Substitutions in a minibinder against an alcohol dehydrogenase domain protein

The starting design is a 65-residue minibinder that lays its first helix and first strand against an alcohol dehydrogenase catalytic domain-containing protein from Streptomyces mirabilis. The structures and binding effects here are all a prediction model's presumably sensible guesses, and none is measured.

Target sequence: MFSGKAWRVERFGTPREAVRLQDMTWEEPKPGQVLIRVRTAGTGFPDLLRATGRFPLLGDPPFGLGEEATGEVVAVPPGSRFAPGDRATRITGFLEGWGGYAQYTYLREVSAVRARPRP

Starting binder: MSDWYKELAELIAEEAKKGGSLDATFILFSPKNKIVYLVVSDNKVRYFYLTDDGDIEEIESLSEV

The binder's helix rests W4, Y5, L8, L11 and I12 on a largely nonpolar surface that includes target W7, P15, L48 and Y101, while its E7, E10 and E14 meet target R16. In the strand, binder T25 and I27 pair backbone to backbone with target R39, A41 and T43. All substitutions are in the binder, and each mutant is made from and compared with the parent, meaning the best design so far.

T25L is predicted to be harmful. Leucine keeps the backbone hydrogen bonds to target R39 and A41 and still touches target T40, and binder E7 even gains a salt bridge, so the contacts do not explain the setback.

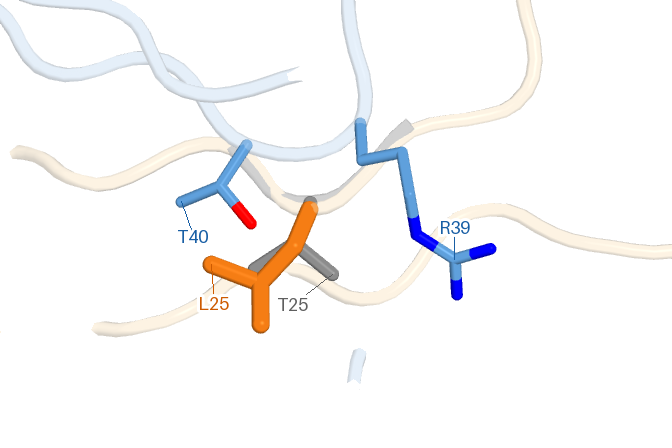
T25L beside target R39 and T40, with the old side chain gray, the new one orange and target residues blue. Only one of the repeated predictions is pictured each time, with dashes for its possible hydrogen bonds; some don't hold up in repeat predictions, and the text doesn't count them.

E7H makes the design far less likely to bind, by the model. Glutamate hydrogen-bonds to target T14 and the backbone of target R16, whereas histidine retains only the contact with target P15. Binder I27 also loses part of its hold. A ring probably cannot stand in for the carboxylate as an acceptor here.

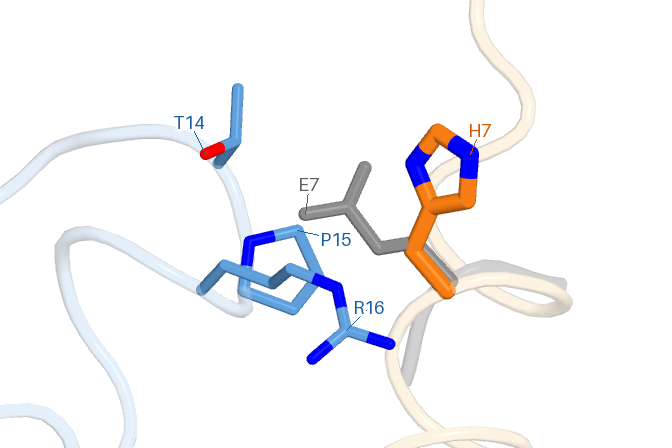
E7H with target T14, P15 and R16.

E14K+T25S+L28R is predicted to be very harmful, and the model cannot place the binder reliably. Lysine replaces a salt-bridge partner of target R16 with a like charge, serine drops a methyl beside target T40, and arginine brings charge near target Y101. Any of these could contribute.

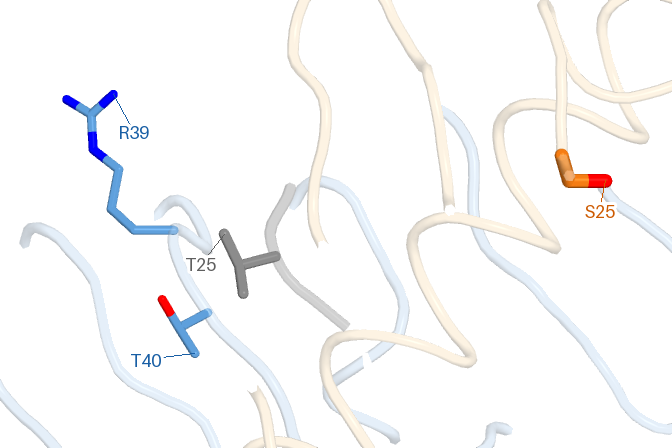
T25S near target R39 and T40, with the mutant overlaid on the parent's pose.

N43E comes out as harmless in the prediction, but brings no gain and is not kept. Neither residue at this loop position makes lasting contact with the target.

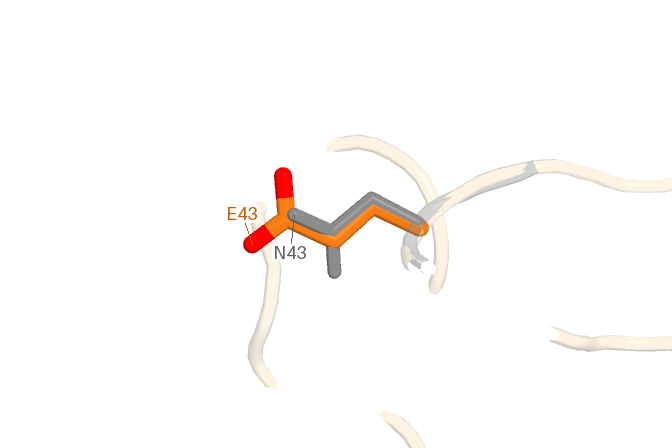
N43E, with no target residue near enough to draw.

With E7Q+I12A+E15Y, binding is much less likely, by the model, and no dependable pose emerges. Glutamine removes a charge beside target R16, alanine shrinks the side chain lying against target W7 and Y101, and tyrosine adds bulk by target W7 and L21. Their effects cannot be separated.

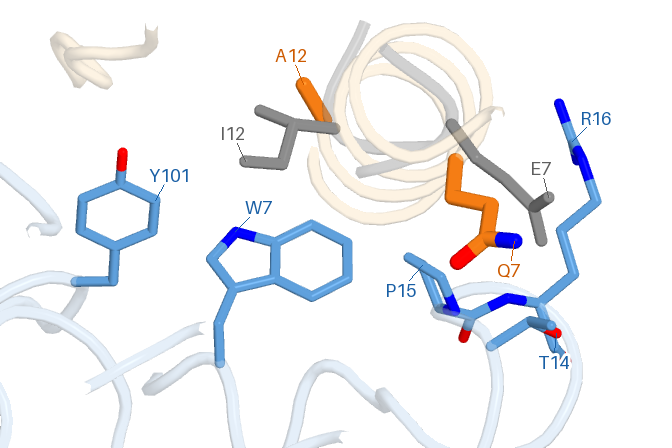
E7Q and I12A superimposed on the parent's pose, with target W7, T14, P15, R16 and Y101.

E7P is predicted to do severe harm. Proline touches target P15 but makes neither of glutamate's hydrogen bonds, and binder Y5 loses its contacts with target T43, G44 and L48. Having no backbone NH, proline may also distort the helix.

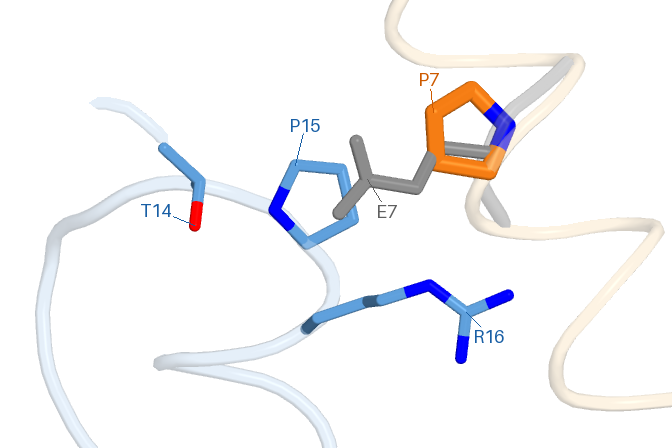
E7P next to target T14, P15 and R16.

The model finds W4Y+E10D+L22E less likely to bind. Tyrosine lacks tryptophan's hydrogen bond to the backbone of target G13 and its contact with target A51, and neighboring binder Y5 loosens too. Aspartate preserves the salt bridge to target R16, while the new glutamate trades packing against target L21 and A102 for a salt bridge to target R37 and a hydrogen bond to target Q103. Lost packing may outweigh the polar gains, though no single substitution can be blamed.

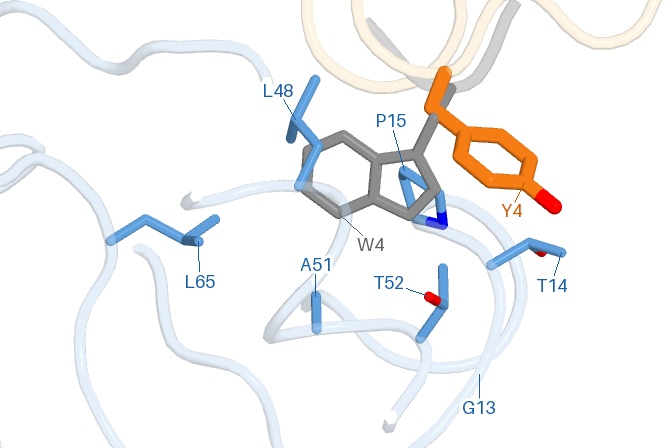
W4Y among target G13, P15, L48, A51 and T52.

E7F+L22M is strongly harmful in the prediction, leaving the binder's placement uncertain. Phenylalanine cannot supply glutamate's hydrogen bonds to target T14 and R16, which fits the earlier results at that position. Methionine's own effect is unknown.

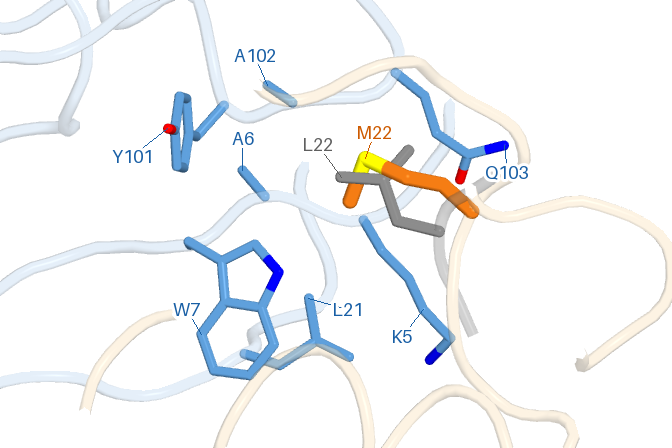
L22M with target K5, W7, L21, A102 and Q103.

L28M is predicted to be helpful, and this mutant replaces the starting design as the parent. Leucine only grazes target T43 and Y101, while methionine settles against Y101. Its longer, flexible side chain presumably reaches the aromatic ring better, enough to offset a lost hydrogen bond from the backbone of binder I27 to target T43.

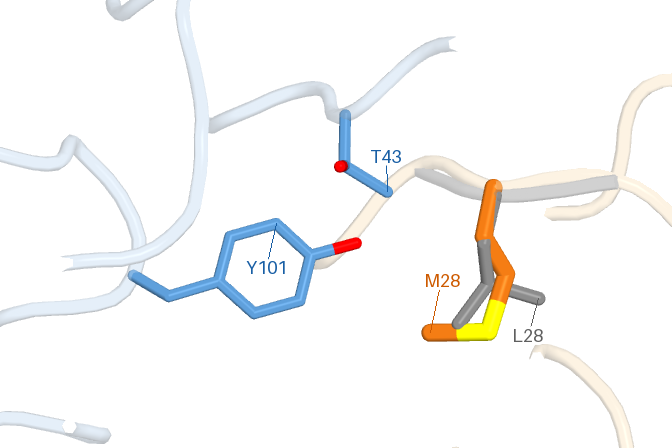
L28M beside target T43 and Y101.

E7G+L11G+E14R leaves the design far less likely to bind, by the model, with no trustworthy pose. The glycines remove the hydrogen bonds to target T14 and R16 and the leucine covering target W7, P15 and V19, and they may weaken the helix. Arginine also puts a positive charge where target R16 had an acidic partner.

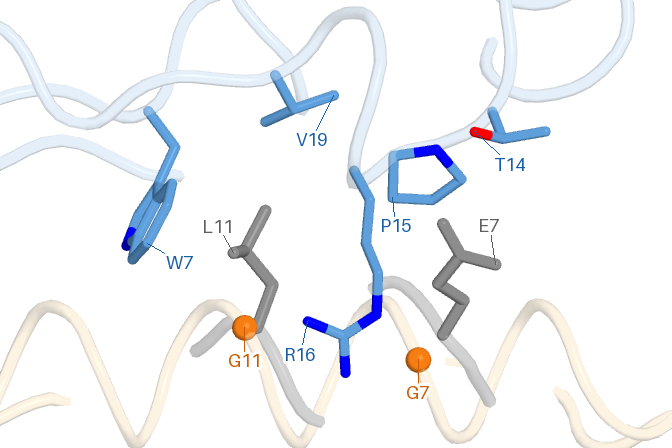
L11G and E7G laid onto the parent's pose, with target W7, T14, P15, R16 and V19.

Y5F+L22F+N33G is more likely to bind, by the model, and all three substitutions carry forward. Binder F5 gives up tyrosine's hydrogen bond to target G44 but lies against target G44 and F45 as well as T43 and L48. Binder F22 keeps leucine's contacts with target A102 and Q103 and adds target K5, W7 and L21. Binder position 33 stays off the interface. Broader aromatic packing is a plausible cause, although no substitution is tested alone.

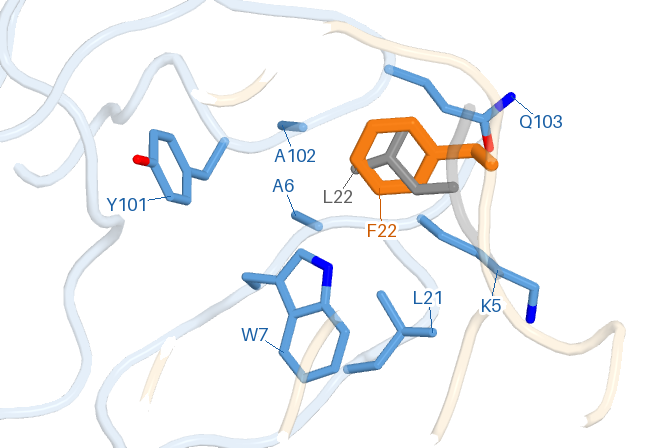
L22F among target K5, W7, L21, A102 and Q103.

D3E makes no real difference to predicted binding, so the parent stays. The charge is the same, and neither side chain engages the target steadily.

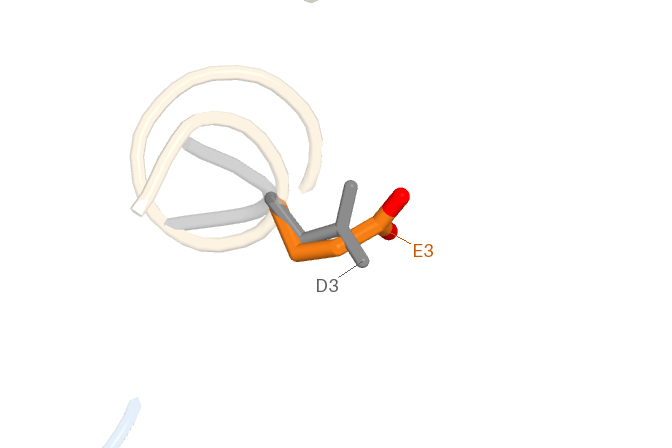
D3E, with no target residue within drawing range.

G20N+F29P is helpful, by the model, and becomes the parent. Asparagine only brushes target W7 and L21, much as glycine brushes target K5 and L21. Proline skims target T43 and G44, where phenylalanine rests on G44. These contacts do not account for the gain, which might instead come from backbone shape.

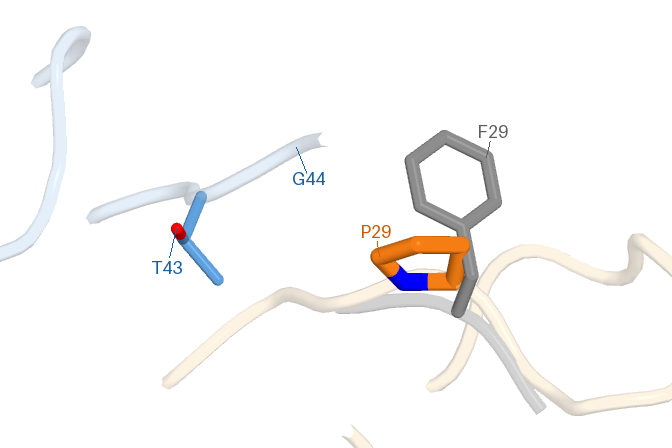
F29P near target T43 and G44.

For E7D+F26Y, the predicted effect is harmful. Tyrosine keeps the packing against target W7 and Y101 and adds a hydrogen bond to W7, but aspartate loses the hydrogen bonds to target T14 and R16. The shorter acid is the likelier culprit, suggesting that reach matters as well as charge, though tyrosine may share the blame.

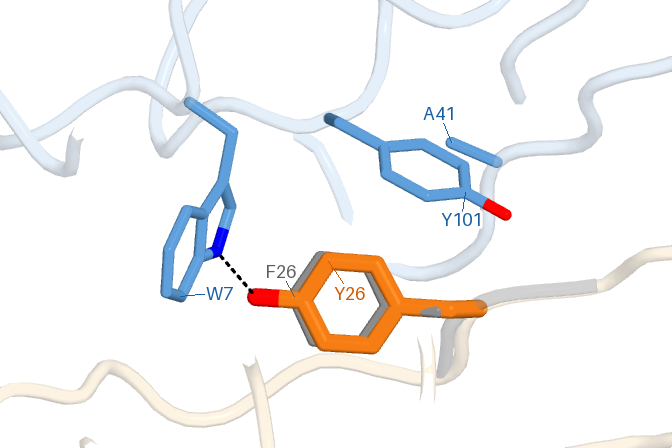
F26Y with target W7, A41 and Y101.

M1S+S2A+A24I is about as likely to bind as the parent, by the model, and is not adopted. Isoleucine gains contact with target V38 and binder W4 reaches target V19, but binder I12 loses target Y101, so the changes may cancel. The binder's first two residues hardly touch the target either way.

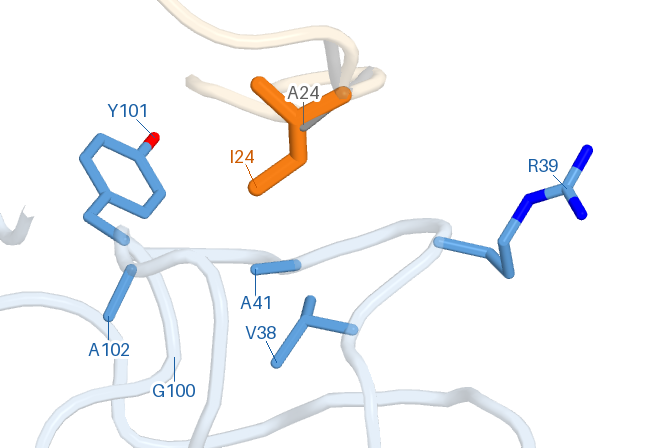
A24I beside target V38, R39, A41 and Y101.

F22Q makes binding less likely in the model. Glutamine hydrogen-bonds to the backbone of target A102 and Q103 but abandons target K5, W7 and L21. As with the earlier glutamate here, polar bonds seem a poor exchange for nonpolar coverage.

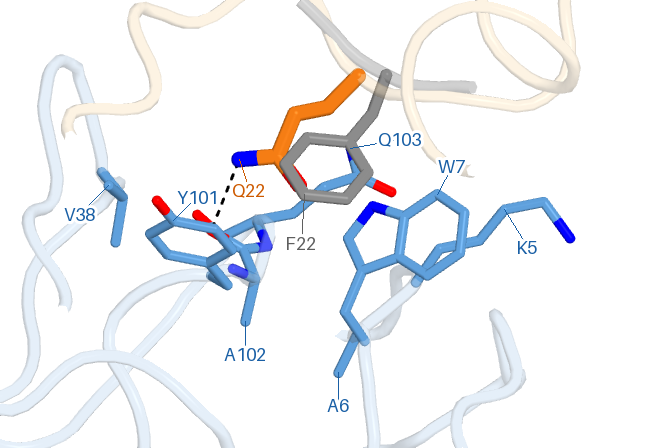
F22Q with target K5, W7, A102 and Q103.

F26L is predicted to be harmless but no improvement, so phenylalanine stays. Leucine holds target Y101 and loses target W7, while binder F22 picks up a contact with target Y101 that may compensate.

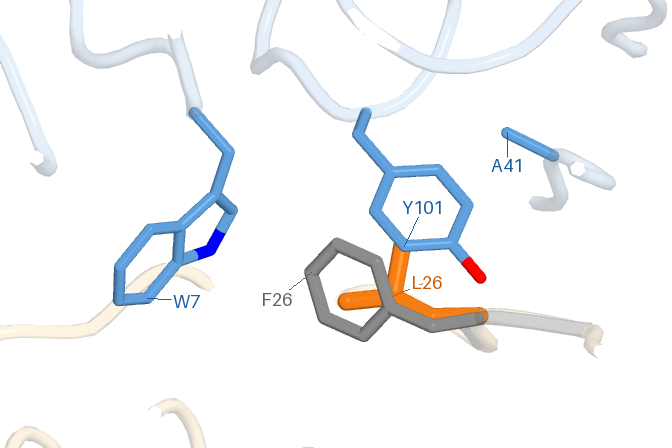
F26L near target W7, A41 and Y101.

The best design overall is Y5F+G20N+L22F+L28M+F29P+N33G. By the model, it is far more likely to bind than the starting design, and its interface is predicted with confidence.

Final binder: MSDWFKELAELIAEEAKKGNSFDATFIMPSPKGKIVYLVVSDNKVRYFYLTDDGDIEEIESLSEV

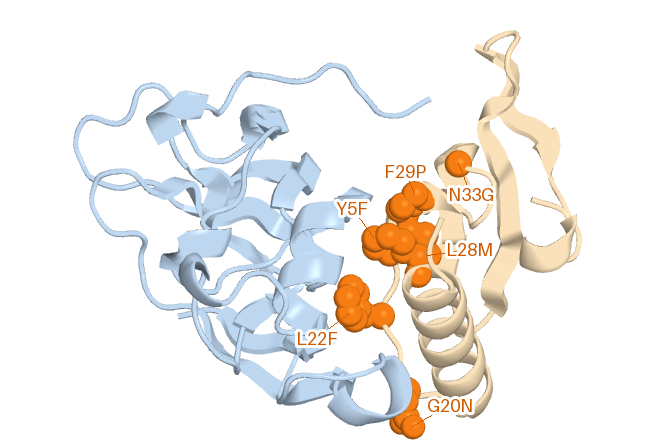
The whole final complex, with the target pale blue, the binder pale orange and side chains that differ from the start as orange spheres.

For this target, the predictions favor glutamate at binder position 7, hydrogen-bonded to target T14 and the backbone of target R16, with acids at binder positions 10 and 14 pairing with that arginine. They favor a nonpolar helix face of W4, F5, L8, L11 and I12, and a strand whose T25 and I27 pair with the target's backbone. Around target W7 and Y101, they favor hydrophobic binder side chains: phenylalanine at 22, phenylalanine or leucine at 26, and methionine at 28. Binder N20 and P29 are favored as a pair for unclear reasons, while positions 3 and 43 tolerate glutamate.

The main thing to avoid is replacing binder E7, since every mutant that does so is predicted to be harmful. The predictions also argue against leucine at binder position 25 and polar residues at 22. On weaker evidence, from combined substitutions only, they discourage a positive charge at 14 and smaller side chains at 4, 11 and 12.